# Fitting an antibody to elongation factor 1-beta

A loop glutamate stands out on this face of elongation factor 1-beta from Methanococcus aeolicus: the starting antibody Fv meets it with an arginine, a tyrosine and a phenylalanine at once. Nearby lie more acidic residues and a hydrophobic strand surface. All structures and binding outcomes here are computed, and none has been tested experimentally.

Target sequence: MGIVMVKLKVMPVSPEVNKDELSAKIKETVESMDIICRNIEVEPLAFGLYAVFPLIEMEEKEGGTEPVEEALANLDDVESVESVEVSLV

Starting Fv: VH: QITLKESGPTLVKPTQTLTLTCTFSGFTLSFNFIGISWIRQPPGKALEWLASINYNDDTDNNPSLKSRLTVTKDTSKNQVVLTMTNMDPVDTATYYCARSYRVSPDSTVMTVWGQGTLVTVSS VL: DIQMTQSPSSLSTSVGDRVTITCRASQGINKYLAWYQQKPGKAPKLLIYASSNLLSGVASRFSGSGSGTDFTFTISSLQPEDVATYFCQQSVDGTITFGQGTKLEIK

Folding the sequences together gives this model.
């Protein structure tokens, strides 16, 4: 089984969601699933909106990122989650 | 160690159907970024992508060959099968299977290749 | 389909020389270009993805750059084992397209 780094993109439900609190909840959720969260970057977009980019490290195993994407998408403050980049390590 | 190996006939007559099997080891088609791609290369010519199949059985085919190609997989055997109908001498090429990796929504690369198998189409 | 055009088609140069190969896409493909090396009689080997990311185990003399439509592959100091045909590849439009290849030889 190989190890890969996956960059996710998490969109909050509104610009009023606190970015530090959302980032902390994302890290907590990822790590509760025994997935290493290497870092989280926040990128401003437009009109006060931002995106959160967790970089997670995981094994190439059944289910892939789908369980962690679903868990993050189910957070109250999250509008959407998608995988945007895989780095081959 | 990740390996892929192509197997099947090396000589096919015009109009016949080619069936090639890719047997792979060292990974499974259960990670959502991994797939298998088939690529061919006529002697001394460029690489031409034929088809891909991913972990969830979705397939993509080269549009110019779509009507002739079928790709299926048997995950219990770590095998992917390419079927190409109505073979012609211009289809003579080395056929490769490769582990493909979707490194972004807009980019797929072939990270590991089989050794290839030469298929000659001749009367 | 997005067409990939490599230049030059062939190149003969000396050990230690800097080698530059270019690849042009017929439409913008962002940074999403890969480079492959194919030694005679062998399967291709992935060297670079996303324009500039070297795979693990690839020698540091290899590099890539570019975005949009114009991309460059460079060998900083040619070695005898680098004799090969080099291909660029895109997959942005949902199809996988390779350049026609650049054959590199040592004179």
């Amino acid at each position: 089984m190989g190890i890969v780094m996956v960059k996710l993109k998490v969109m909050p439900v509104s610009p009023e969601v606190n970015k530090d609190e959302l980032s902390a909840k994302i890290k907590e959720t990822v790590e509760s699933m025994d997935i290493i969260c290497r870092n989280i970057e926040v990128e401003p977009l437009a009109f006060g909106l931002y995106a959160v980019f967790p970089l997670i490290e995981m094994e190439e195993k059944e289910g892939g990122t789908e369980p962690v994407e679903e868990a993050l998408a189910n957070l109250d403050d999250v509008e959407s989650v998608e995988s945007v980049e895989v780095s081959l390590v | 160690q990740i390996t892929l190996k192509e197997s099947g006939p090396t000589l096919v007559k015009p109009t016949q159907t080619l069936t090639l099997t890719c047997t792979f080891s060292g990974f499974t088609l259960s990670f959502n970024f991994i797939g298998i791609s088939w690529i061919r290369q006529p002697p001394g010519k460029a690489l031409e992508w034929l088809a891909s199949i991913n972990y969830n059985d979705d397939t993509d085919n080269n549009p110019s060959l779509k009507s002739r190609l079928t790709v299926t997989k048997d995950t219990s055997k770590n095998q992917v099968v390419l079927t190409m109908t109505n073979m012609d001498p211009v289809d003579t090429a080395t056929y490769y299977c490769a582990r493909s990796y979707r490194v972004s929504p807009d980019s797929t690369v072939m990270t590991v290749w089989g050794q290839g198998t030469l298929v000659t189409v001749s009367s | 389909d997005i067409q990939m055009t490599q230049s030059p088609s062939s190149l003969s140069t000396s050990v230690g020389d800097r080698v530059t190969i270019t690849c042009r896409a017929s439409q913008g493909i962002n940074k999403y270009l890969a480079w492959y090396q194919q030694k005679p009689g062998k399967a291709p080997k992935l060297l670079i993805y996303a324009s500039s990311n070297l795979l693990s185990g690839v020698a540091s003399r290899f590099s890539g750059s570019g975005s949009g439509t114009d991309f460059t592959f460079t060998i900083s100091s040619l070695q005898p084992e680098d004799v090969a045909t080099y291909f660029c590849q895109q997959s942005v439009d949902g199809t996988i397209t390779f350049g026609q290849g650049t054959k590199l030889e040592i004179k």

HC and LC mark the binder's heavy and light chains. Numbering runs sequentially along each chain, without an antibody numbering scheme. Each design is compared with the current lead, initially the starting Fv.

## The target's loops and edge of the strand surface

Carrying HC S30->N, HC V103->W and LC Y49->E, the Fv is predicted to bind far more weakly. Originally, HC S30 meets target E62 and G63, HC V103 pairs backbones with target V86, and both HC V103 and LC Y49 rest against target L88. The variant cannot be placed reliably. Tryptophan's bulk or an extra negative charge near an acidic surface could be responsible, but neither is isolated.

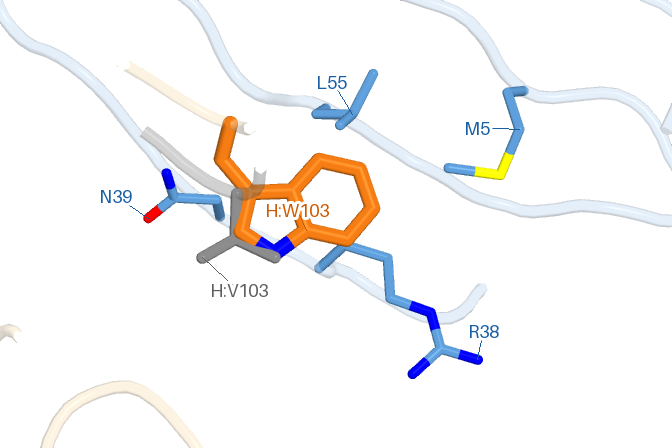
HC V103->W near target M5, R38, N39 and L55, with the old binder overlaid on the new pose (old side chain gray, new orange, target blue). These views use one predicted model apiece and draw its polar contacts as dashes; some don't hold up in repeat predictions, and the text doesn't count them.

With HC N32->V, F33->V and R102->M, the modelled grip is far looser, and no dependable pose emerges. Valine cannot reproduce HC N32's side-chain hydrogen bonding at target T65, and it has less reach than HC F33, which spans target V6, T65, S83 and V86. HC R102 only grazes target V86, though its replacement may also contribute.

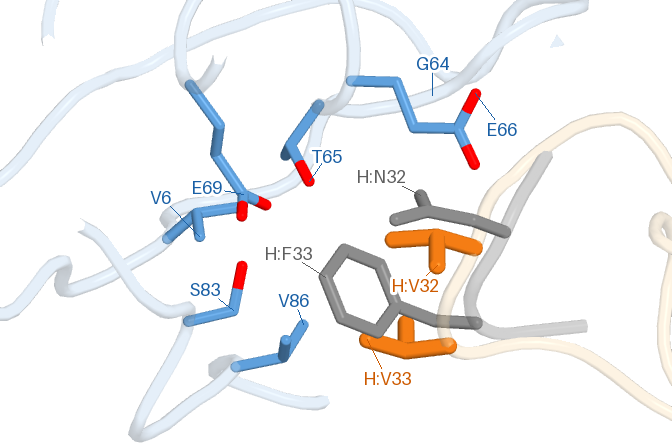
HC F33->V and N32->V beside target V6, T65, S83 and V86.

HC N32->Q comes in as a slight predicted improvement and is kept. Glutamine preserves the hydrogen bonds to target T65 and its backbone while adding packing there. HC F31 also gains target E59, and HC S30 loses its backbone bond to target G63. The longer amide may let the loop settle differently without sacrificing its polar contacts.

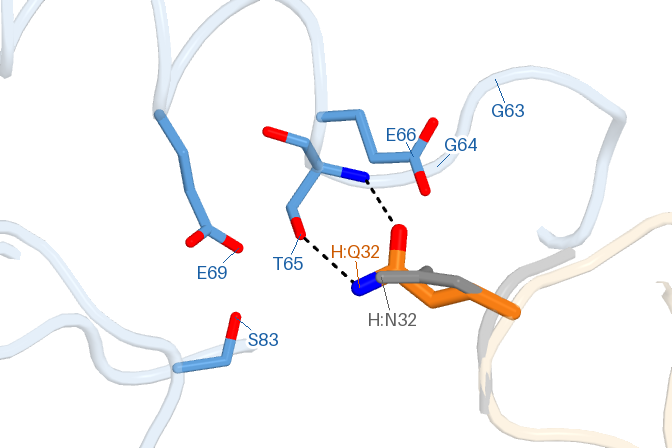
HC N32->Q among target G63, G64, T65 and E66.

HC F31->K, applied to this new lead, yields a far looser binder in the model. The phenylalanine lies across target V4, M58, E59, E60, K61 and G64, whereas the lysine variant has no trustworthy placement. Despite the nearby glutamates, this spot seems to need a broad nonpolar ring more than a positive charge.

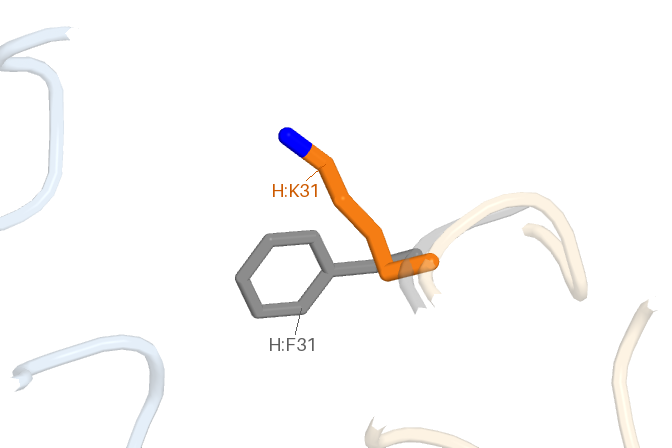
HC F31->K, with the old binder overlaid on the new pose and no target residue close enough to draw.

For HC V103->I, the prediction is improved binding, and the change is carried forward. Both residues pair backbones with target V86 and press against target L88. Isoleucine retains the beta branching that suits an extended backbone, and its extra carbon plausibly fills the same contact better.

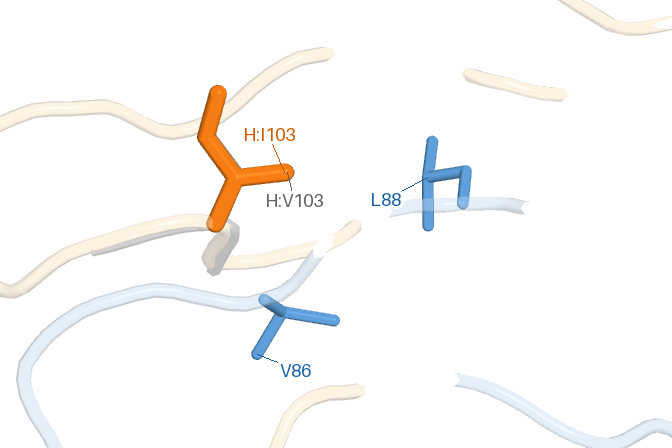
HC V103->I beside target V86 and L88.

## The rim of the binding surface

The computed verdict on LC D93->S is essentially unchanged binding, so the current lead stays. Neither residue holds a steady target contact. Elsewhere, HC S30 gains a hydrogen bond to the target E62 backbone and HC Q32 gains packing on target T65, while HC P105 leaves target V84.

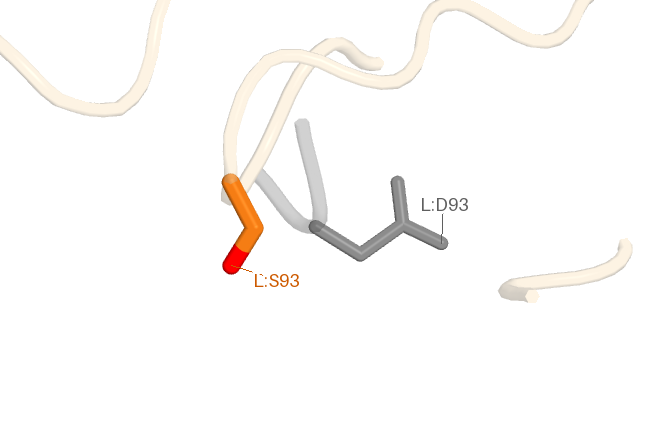
LC D93->S, with no target residue close enough to draw.

Carrying HC N54->W and LC T95->V, the Fv is predicted to bind slightly more strongly, and both changes join the lead. Neither position steadily touches the target before or after. LC Y32 gains a hydrogen bond to target E85, while HC P105 loses its contact with target V84. Any benefit is presumably indirect and cannot be assigned to either change.

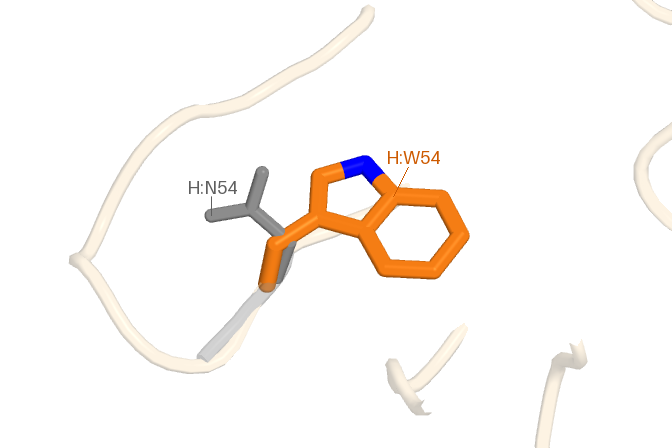
HC N54->W, with no target residue within drawing range.

The HC T111->V variant's expected grip is looser than the current lead's. Either side chain only brushes target L88, but HC F31 loses target M58 and HC Y101 loses target V86. Swapping a hydroxyl for a methyl may alter how the loops are supported in this background.

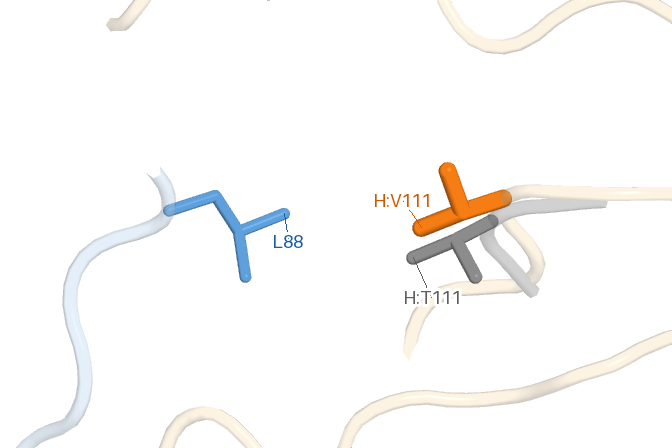
HC T111->V near target L88.

HC S30->H with LC Y32->N registers as a predicted regression. Histidine rests on target E62 just as serine does, but the shorter asparagine drops tyrosine's hydrogen bond to target E85. The salt bridge from LC K31 to that glutamate also goes, and HC F31 loses target M58 and K61. Either change could be costly.

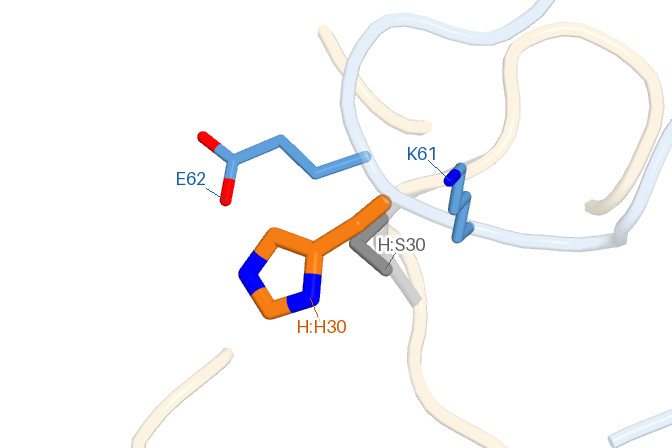
HC S30->H beside target K61 and E62.

HC T111->V and LC N30->S, applied together, yield a looser binder in the model. HC position 111 still skims target L88, and LC position 30 has no lasting contact in either form. HC F31, however, loses target M58, E59 and K61, again suggesting an indirect disturbance of its seat.

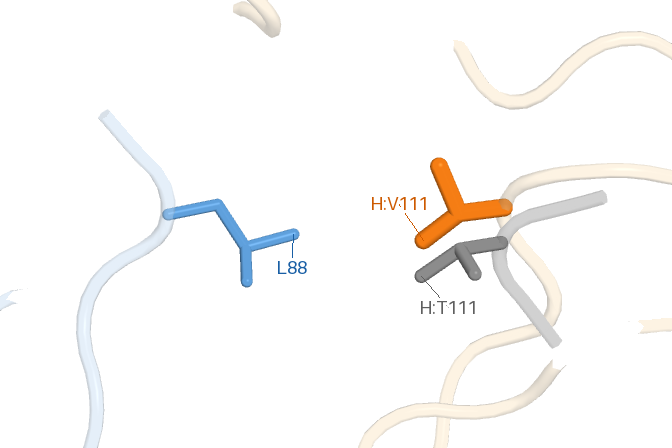
HC T111->V with target L88.

## The heavy-chain core and its surroundings

For HC F33->M, I34->H and Y101->M, the prediction is severe impairment, with no reliable pose. In the lead, HC F33 covers the patch around target V6, and HC I34 touches target E60. HC Y101 hydrogen bonds to that glutamate while lying against target V4, V86 and L88. Flexible methionines probably substitute poorly for flat rings, and they lack tyrosine's hydroxyl, though the histidine may share the blame.

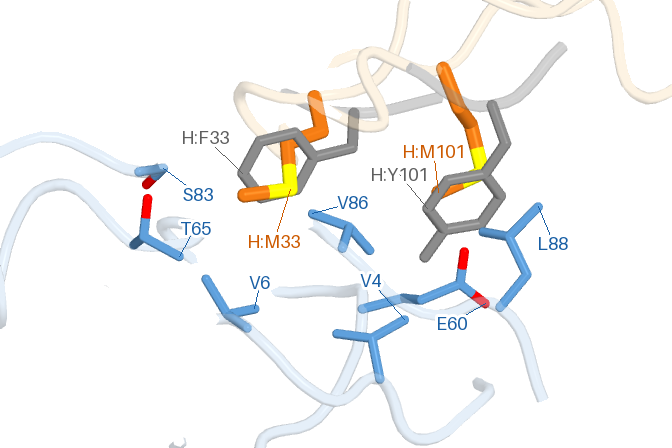
HC F33->M and Y101->M among target V4, V6, E60, V86 and L88.

The computed verdict on HC T111->V with LC S91->G and D93->S is improved binding, and all three enter the lead. The contacts do not explain it: the LC positions have no steady target partner, HC position 111 still only grazes target L88, and HC Y101 loses target V86. HC T111->V alone is unfavorable, and LC D93->S is neutral on an earlier lead. That points to the glycine or to an interplay among the changes, but LC S91->G is never tested alone.

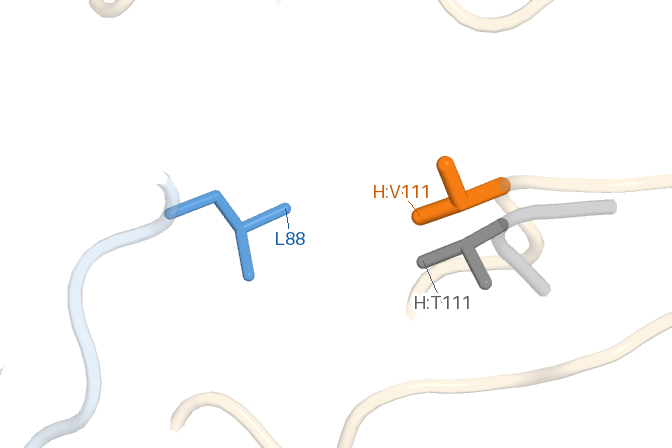
HC T111->V next to target L88.

## CDR-H1 and its neighbors along the acidic loop

Carrying the reversions HC Q32->N and V111->T, the Fv is predicted to bind more weakly than the current lead. Hydrogen bonding to target T65 survives, as does the faint touch on target L88. HC S30 regains its backbone bond to target G63, and HC Y55 and Y101 regain packing on target E66 and V86, respectively. HC F31 loses target E59 and K61, which may outweigh those gains.

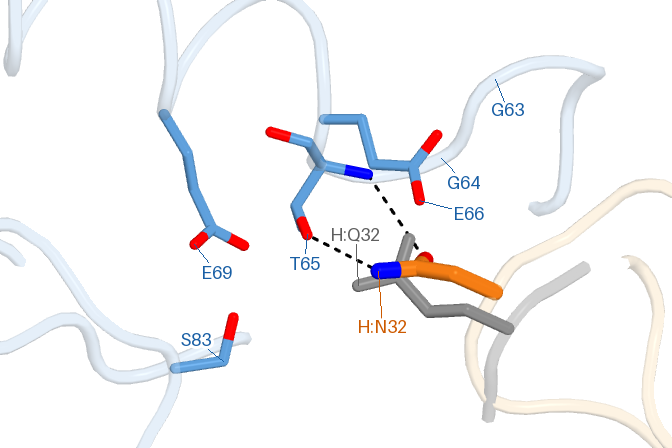
HC Q32->N among target G63, G64, T65 and E66.

With HC S30->T and Y55->K, the modelled grip is about the same, and neither change is kept. Threonine stays against target E62 and adds a backbone hydrogen bond to it. Lysine gives up tyrosine's hydrogen bond to target E66 and only skims the nearby glutamates, forming no salt bridge. HC Q32 trades its bond to the target T65 backbone for packing on G64. The gains and losses may cancel.

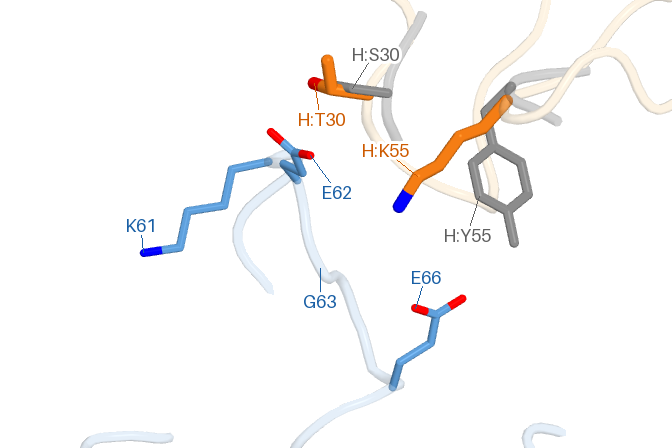
HC S30->T and Y55->K near target K61, E62, G63 and E66.

HC Q32->S with F33->L comes in as a large predicted regression. Serine keeps the hydrogen bonds to target T65, while leucine retains target V6, T65 and V86 but misses S83. HC F31 leaves target E59 and K61 and picks up T65, while HC S30 bonds to target G63 again. The smaller side chains seem to reseat the loop, although their effects cannot be separated.

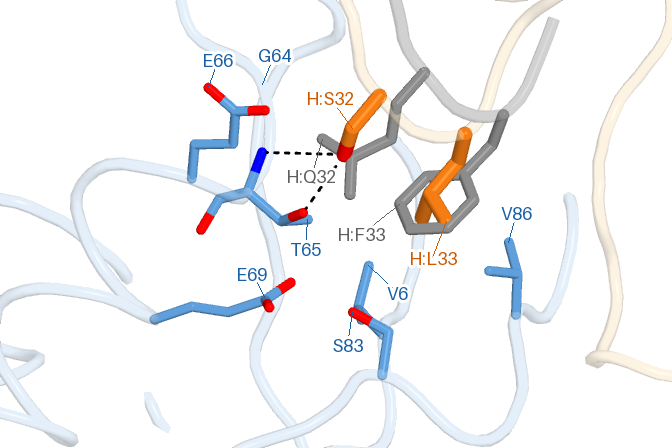
HC F33->L and Q32->S beside target V6, T65, S83 and V86.

HC Q32->N, applied alone, yields a far looser predicted binder. Asparagine still hydrogen bonds to target T65, and the HC S30 bond to target G63 returns, but HC F31 loses target M58, E59 and K61. Glutamine's extra methylene therefore appears to matter by positioning the neighboring ring. The penalty is much larger than the original gain from glutamine, a reminder that a change's value depends on its background.

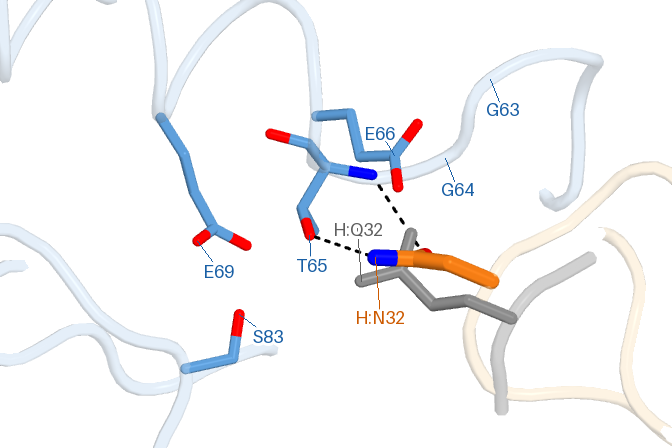
HC Q32->N with target G63, G64, T65 and E66.

For HC F31->S with Y101->W, the prediction is severe impairment, and the pose is uncertain. Serine cannot cover the phenylalanine's patch around target V4 and M58. Tryptophan is bulkier than tyrosine and lacks the hydroxyl suited to bonding with target E60. The result fits the earlier sensitivity of HC F31, but does not show whether tryptophan alone would be tolerated.

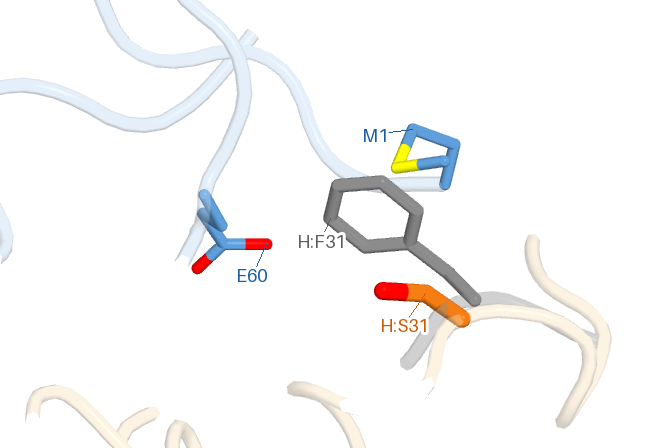
HC F31->S near target M1 and E60, with the old binder overlaid on the new pose.

## The whole interface

The best design carries HC N32->Q, N54->W, V103->I and T111->V, plus LC S91->G, D93->S and T95->V. It is predicted to bind far better than the starting Fv, with a confidently modelled interface.

Final Fv: VH: QITLKESGPTLVKPTQTLTLTCTFSGFTLSFQFIGISWIRQPPGKALEWLASIWYNDDTDNNPSLKSRLTVTKDTSKNQVVLTMTNMDPVDTATYYCARSYRISPDSTVMVVWGQGTLVTVSS VL: DIQMTQSPSSLSTSVGDRVTITCRASQGINKYLAWYQQKPGKAPKLLIYASSNLLSGVASRFSGSGSGTDFTFTISSLQPEDVATYFCQQGVSGVITFGQGTKLEIK

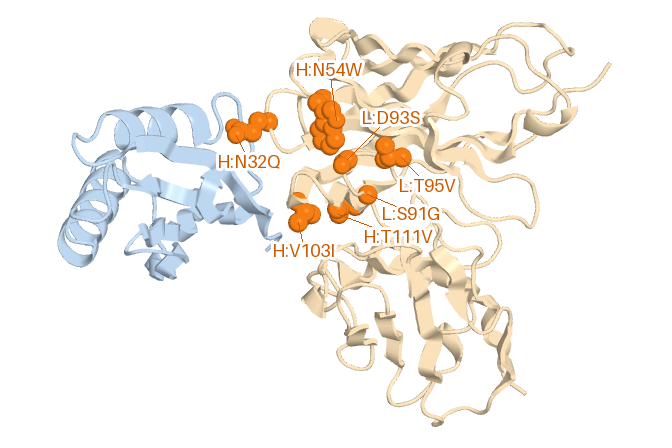
The final complex, with the target pale blue, the binder pale orange and side chains that differ from the start as orange spheres.

The predictions favor an aromatic core with well-placed polar partners. In CDR-H1, that means HC F31 over target V4, M58 and the adjoining loop, the long amide of HC Q32 at target T65, and HC F33 across target V6, S83 and V86. In CDR-H3, HC R99 supplies a salt bridge and HC Y101 a hydrogen bond to target E60, while branched, hydrophobic HC I103 pairs with target V86 and covers L88. LC K31 and Y32 engage target E85, and LC Y49 holds target L88.

Single changes support the choices at HC 31, 32 and 103, while the other contact residues rest on modelled contacts or combined changes. The predictions argue against shortening HC Q32, replacing the core rings with small or flexible side chains, or adding lysine simply because the target is acidic. Positions outside direct contact are worth exploring, but each should be judged in the company of the other changes it will travel with.